A binder to this site on a plasmid stabilization protein from Pseudomonadota faced a mixed chemical problem. Hydrophobic side chains lay among charged ones on a helical surface beside a loop, and covering the former risked cutting the latter off from water.

Target sequence: MKIVFEPLARAEFIEAARWYAAEAGRIYAADFRNEVHRTLTMASEHPAMGTPANNNTRQLVVHRYPYSIVYRTASETLHVIAVAHHSRRPGYWVGRR

Starting nanobody, numbered sequentially along its chain: EVQLVESGGGLVQPGGSLTLSCAASGFTLSGLINAWYRQAPGKKRELVAGILTSGSLLYMDSVKGRFTISRDNAKNSVYLQMNSLRAEDTAVYYCATLNPRGDKLNEVWGQGTLVTVSS

Predicted starting complex, target first:
Amino acid sequence: MKIVFEPLARAEFIEAARWYAAEAGRIYAADFRNEVHRTLTMASEHPAMGTPANNNTRQLVVHRYPYSIVYRTASETLHVIAVAHHSRRPGYWVGRR
Amino acid sequence: EVQLVESGGGLVQPGGSLTLSCAASGFTLSGLINAWYRQAPGKKRELVAGILTSGSLLYMDSVKGRFTISRDNAKNSVYLQMNSLRAEDTAVYYCATLNPRGDKLNEVWGQGTLVTVSS
């Protein structure tokens, strides 16, 4: 399944990785990126595994990190709607396409 | 009690090799980030190599191809094989275990072991 980050989700991912690089160190940023990739691979292979969420989305927790991948599938494509920090209000992404 | 203990440092000539060891007690290394850092006199501590939580390996450009990080889960130990050593590799080497759980960054550090590369 093809993986596409929606623009705001891509920005959230880049911002989170930059935060870890700056505040915790390069190895944390690398580990975070790797765990996001593993989560996306899992969602791509098993799209129904994620917990149902608002606006016809699903979410999977990024292992060991306070983030979830919010996604939906359409036409053999997995759309990443948000890379959501757990401190954000649930469903804040519902205005996103 | 949680502890990391480094060993294997010493004096070596340029082009030589050393193996650093890091033994953990009180916790299990697998499933965490395991890393080697180094600090040269007057410089900031820098990452050298790491084993990510997935088991994937990370090397800084300055050591790639010369250093190898590994873990022996049965011995609960991490190793740094250092080959083709250069004067700029002279530093105190620290073993670290990093746990990115929640908003807490829980870190365990060893005492360090000195590596001197000199003619």

All structures and binding effects described here were computed, and would need confirming by experiment. Each trial modified the baseline, meaning the best design up to that point.

## Trial 1: D103N/L105N

After D103N/L105N, the interface was predicted to be about as stable as before. In the binder's CDR3 loop, Asp103 had hydrogen-bonded to target His85, and Leu105 had rested against target Ala24 and Tyr28. Neither asparagine made a lasting contact, suggesting that the original interactions contributed little on balance. The starting design remained the baseline.

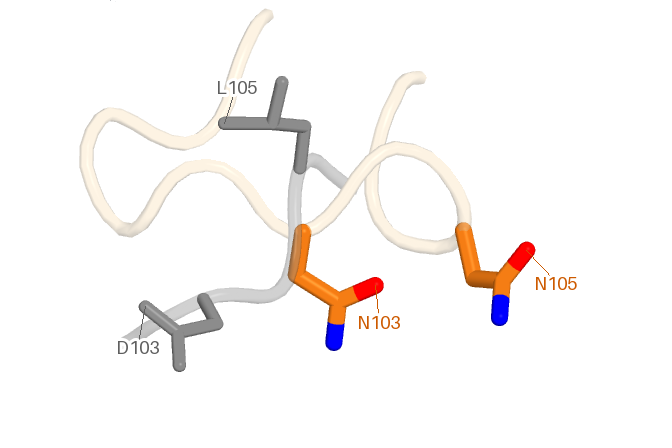
D103N/L105N, with the old binder overlaid on the new pose: old side chains are gray, new ones orange, and target residues, too distant to appear here, are elsewhere blue. The close-ups each come from a single predicted structure, whose polar contacts are dashed; some don't hold up in repeat predictions, and the text doesn't count them.

## Trial 2: I33K

The computed effect of I33K on binding was unfavorable, and it was discarded. Ile33 in CDR1 had touched target Ile27, Tyr28 and Asp31, whereas the variant could not be placed reliably. Burying a charge against this largely hydrophobic patch was probably costly.

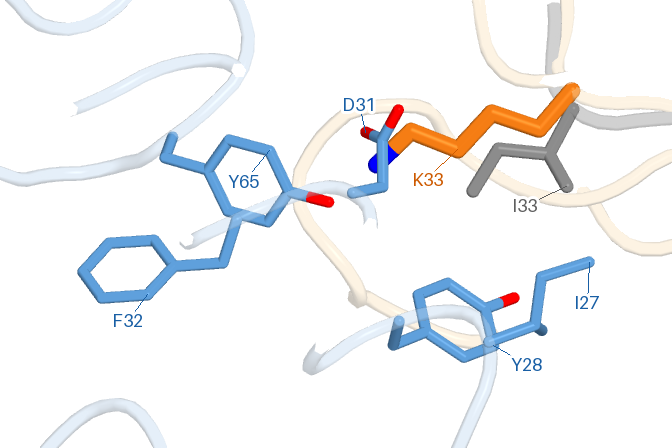
I33K overlaid on the earlier pose, beside target Ile27, Tyr28 and Asp31.

## Trial 3: R101E

For R101E, predicted binding improved relative to the baseline. Arg101 in CDR3 had only grazed target Arg64, a residue of like charge. Glutamate formed a salt bridge with it, plausibly turning repulsion into attraction. R101E joined the baseline.

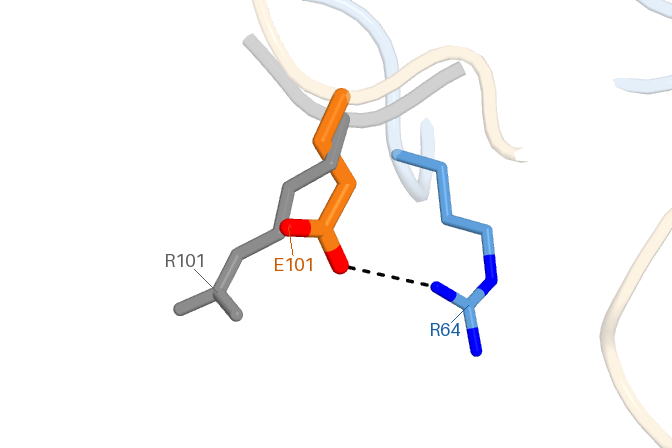
R101E beside target Arg64.

## Trial 4: L52H

The modelled interaction of the L52H variant lost a great deal of strength. Leu52 in CDR2 had lain across target Ile27, Ala30, Asp31 and Asn34, and histidine left the binding geometry uncertain. Its rigid, polar ring presumably fitted this stretch of helix poorly. Leucine stayed.

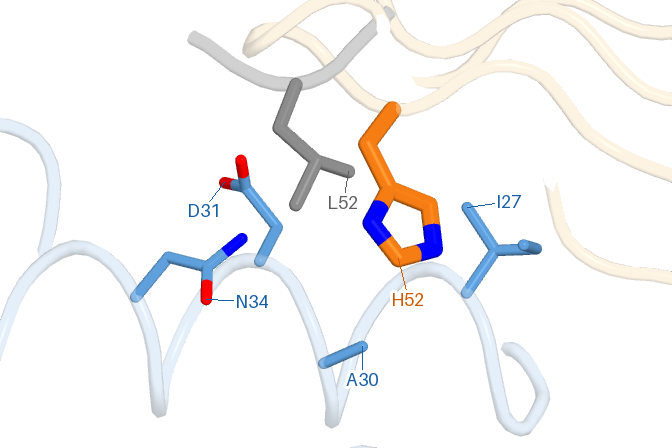
L52H with target Ile27, Ala30, Asp31 and Asn34.

## Trial 5: L98D

The L98D variant's predicted affinity sank far below the baseline. Leu98 in CDR3 had packed against target Tyr28, and no dependable complex emerged with aspartate. A short carboxylate would likely sacrifice that packing while paying to shed water. The mutation was dropped.

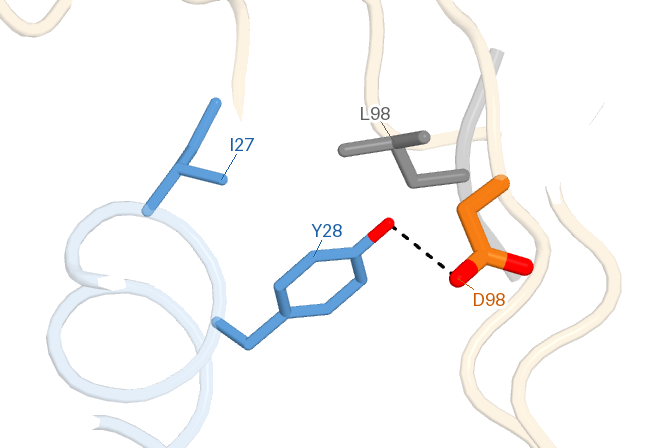
L98D near target Ile27 and Tyr28.

## Trial 6: I33L

Bearing I33L, the binder was expected to bind less strongly. The contacts of its Ile33 with target Ile27, Tyr28 and Asp31 gave way to an uncertain placement. Since leucine differs only in branching, shape apparently mattered here as well as hydrophobicity. Isoleucine was retained.

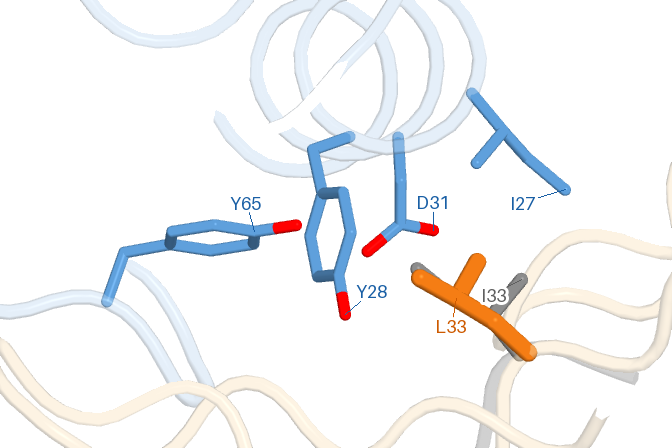
I33L among target Ile27, Tyr28, Asp31 and Tyr65.

## Trial 7: T53H/L105Q

After T53H/L105Q, the modelled interface was less stable. In CDR2, His53 kept threonine's hydrogen bonds to target Asp31 and touched target Arg64, but lost the bond to target Glu35. In CDR3, Gln105 gave up leucine's packing against target Ala24 and Tyr28, and Asn99 lost its hydrogen bond to target Arg64. Either mutation could have been responsible, and neither was kept.

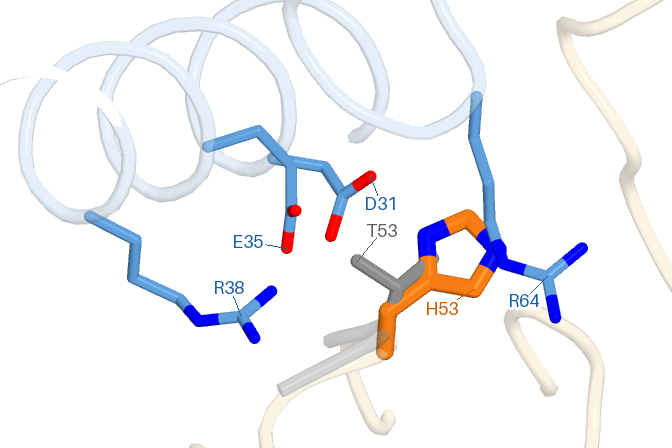
T53H with target Asp31, Glu35, Arg38 and Arg64.

## Trial 8: L98P/L105E

When L98P/L105E was evaluated, the prediction was strongly unfavorable. Both binder leucines had contacted target Tyr28, with Leu105 also reaching target Ala24, and the variant had no trustworthy placement. Proline may have distorted the base of CDR3, or glutamate may have suited the nonpolar surface poorly. The baseline stood.

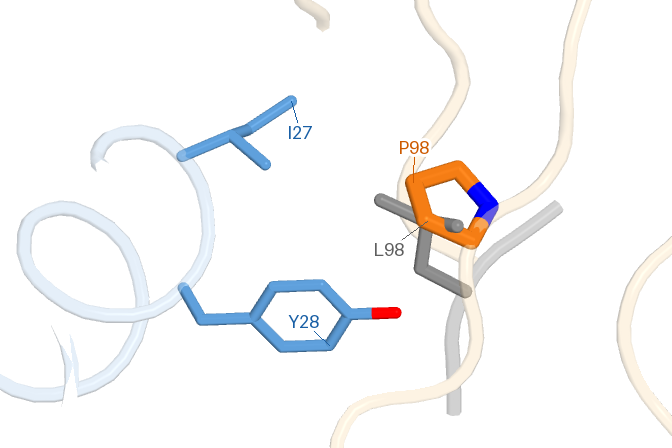
L98P near target Ile27 and Tyr28.

## Trial 9: D103F/L105K

For D103F/L105K, computed binding improved over the baseline. Binder position 103 traded its hydrogen bond to target His85 for packing against target Trp19, Tyr20, Glu23 and Ala24, while Lys105 relinquished leucine's contacts. Nearby, binder Lys104 reached target Ala24, and binder Pro100 exchanged target Tyr28 for Arg64. Burial of the new ring plausibly outweighed the losses, although neither mutation was tested alone. Both were carried forward.

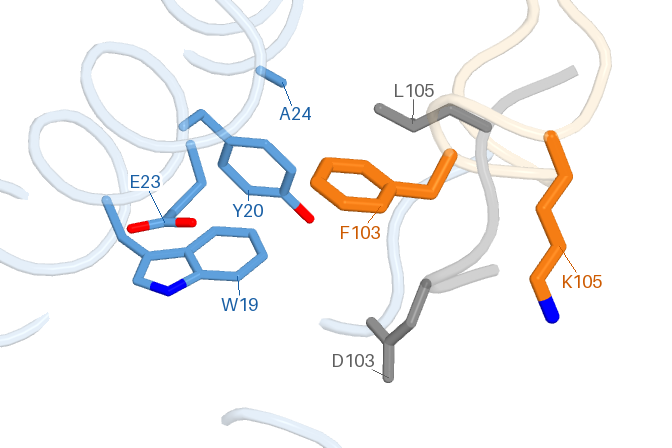
D103F/L105K, with the old binder overlaid on the new pose, beside target Trp19, Tyr20, Glu23 and Ala24.

## Trial 10: L52H/K104M

The L52H/K104M variant's interaction was predicted to be far weaker. Binder Leu52 had covered target Ile27, Ala30 and Asp31, and binder Lys104 had touched target Ala24; the new contacts could not be established. The earlier result made L52H the likelier cause, leaving the effect of K104M unknown. Both were discarded.

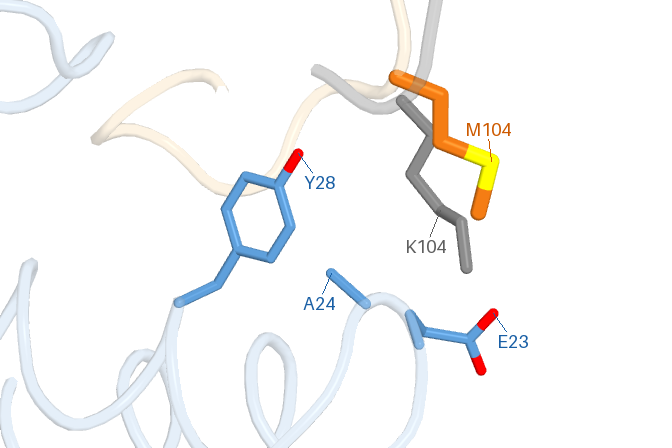
K104M overlaid on the earlier pose, near target Glu23, Ala24 and Tyr28.

## Trial 11: P100I/E101W

The expected affinity of P100I/E101W fell below the baseline. In CDR3, Ile100 kept proline's contact with target Tyr65 and exchanged Arg64 for Tyr20 and Tyr28. Binder Trp101 lay against target His63 and Arg64 but could not preserve the salt bridge. Backbone hydrogen bonds from binder Gly31 and Thr53 also disappeared. The added packing apparently did not repay these polar losses, and the pair was rejected.

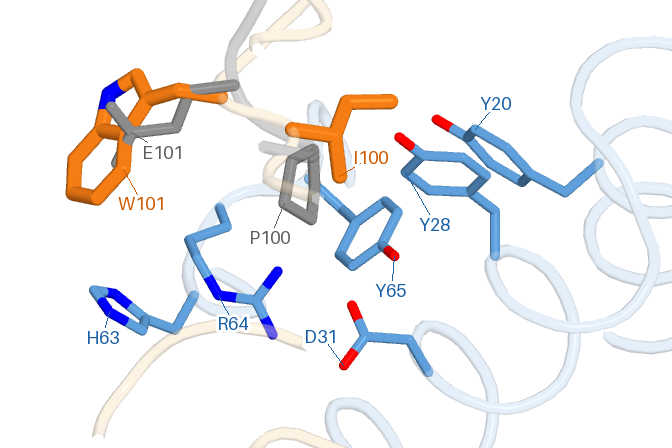
P100I/E101W with target Tyr20, Tyr28, His63, Arg64 and Tyr65.

## Trial 12: L32Y

Bearing L32Y, the binder was predicted to bind more strongly. Leu32 in CDR1 had scarcely reached target Arg64, whereas tyrosine packed against it, perhaps benefiting from the attraction between aromatic rings and cations. Binder Pro100 regained target Tyr28, although binder Thr53 now touched target Glu35 without a hydrogen bond. L32Y entered the baseline.

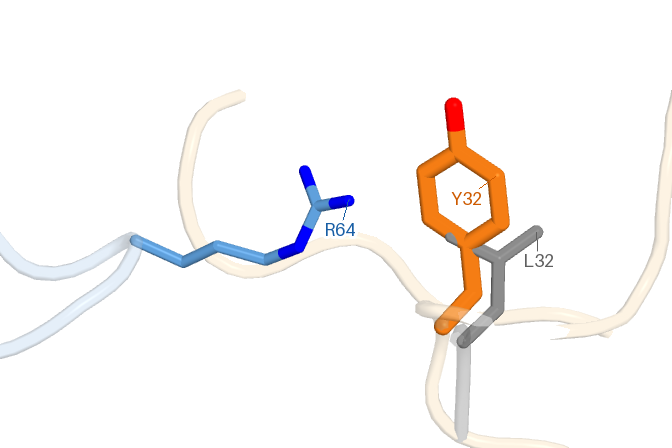
L32Y beside target Arg64.

## Trial 13: N99L

After N99L, the computed interface was less stable. Asn99 in CDR3 had only brushed target Tyr28 and Arg64. Leucine settled against that arginine, but binder Phe103 lost target Trp19, Tyr20 and Glu23, suggesting that a local gain had displaced the loop further along. Asparagine stayed.

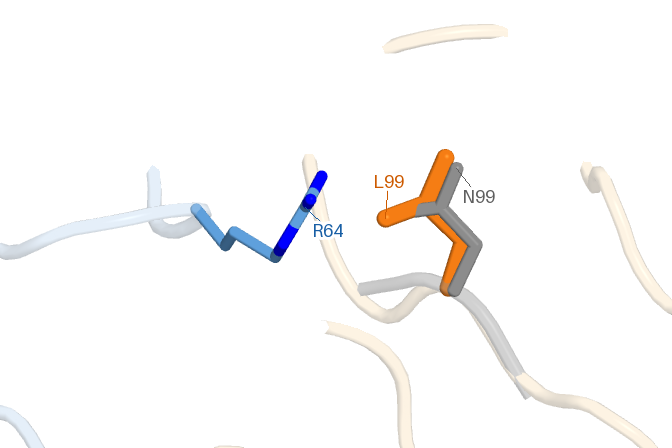
N99L beside target Arg64.

## Trial 14: T53E

The predicted effect of T53E was strongly unfavorable. Binder Thr53 had hydrogen-bonded to target Asp31 and touched Glu35 on the same helix, but the variant found no well-defined position. Glutamate was probably repelled by those two carboxylates. The baseline was unchanged.

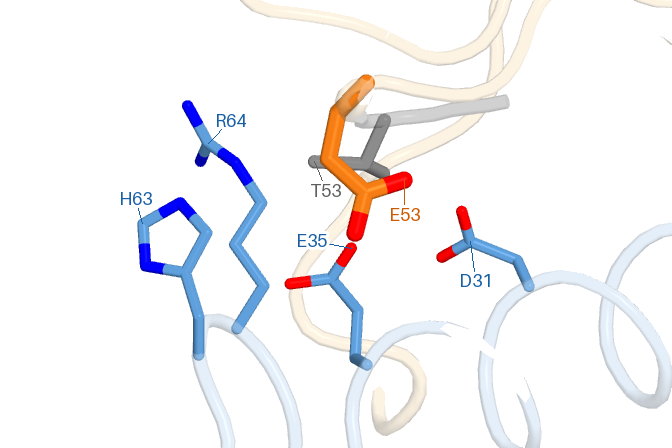
T53E overlaid on the earlier pose, with target Asp31, Glu35, His63 and Arg64.

## Trial 15: Y32F/L58I

For Y32F/L58I, modelled binding weakened greatly. Binder Phe32 retained little of tyrosine's contact with target Arg64, while Ile58 in CDR2 met target Ile27 as leucine had. Binder Ser54 and Met60 lost their packing against target Arg38 and Arg26, respectively. These shifts did not clearly explain so large a loss or assign it to either mutation. Neither was adopted.

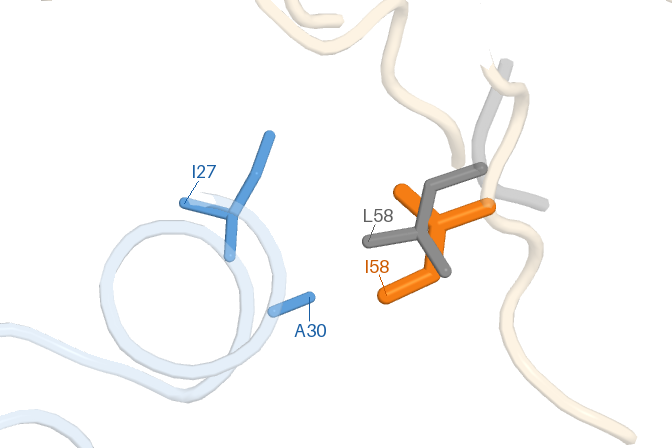
L58I near target Ile27 and Ala30.

## Trial 16: L29I/K104P

The L29I/K104P variant's predicted interaction gained strength. Position 29 in CDR1 made no persistent contact before or after, and Pro104 in CDR3 lost lysine's glancing contacts. Binder Phe103 exchanged target Tyr20 for Tyr28. Proline might have stiffened the loop, but the contacts left the gain unexplained, and neither mutation was isolated. Both were kept.

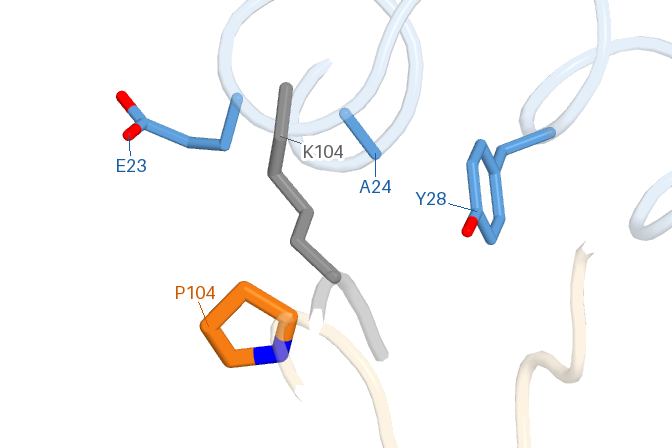
K104P near target Glu23, Ala24 and Tyr28.

## What the predictions favored

The best design carried L29I/L32Y/R101E/D103F/K104P/L105K. Its interface was modelled with confidence, and its predicted binding was far better than that of the starting nanobody.

Final sequence: EVQLVESGGGLVQPGGSLTLSCAASGFTISGYINAWYRQAPGKKRELVAGILTSGSLLYMDSVKGRFTISRDNAKNSVYLQMNSLRAEDTAVYYCATLNPEGFPKNEVWGQGTLVTVSS

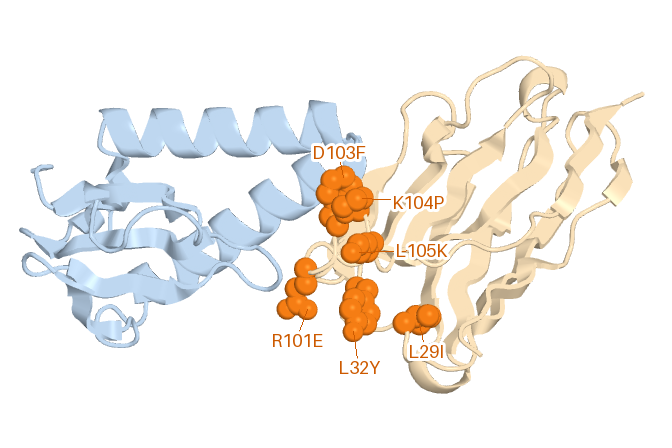
The final complex, with the target pale blue, the binder pale orange and side chains that differ from the start as orange spheres.

The predictions favored a closely fitted aliphatic surface over target Ile27 and Tyr28, supplied by binder Ile33, Leu52 and Leu98 alongside Leu47, Leu58 and Pro100. Binder Phe103, introduced together with Lys105, extended this cover toward target Trp19 and Ala24. Target Arg64 was best served by an acid at binder position 101 and tyrosine at 32, while target Asp31 and Glu35 suited a small, neutral hydrogen-bond donor such as binder Thr53.

They disfavored charged or polar groups in the hydrophobic center, altered branching at binder position 33, an acid at 53, and added packing that came at the expense of the salt bridge or the seating of binder Phe103.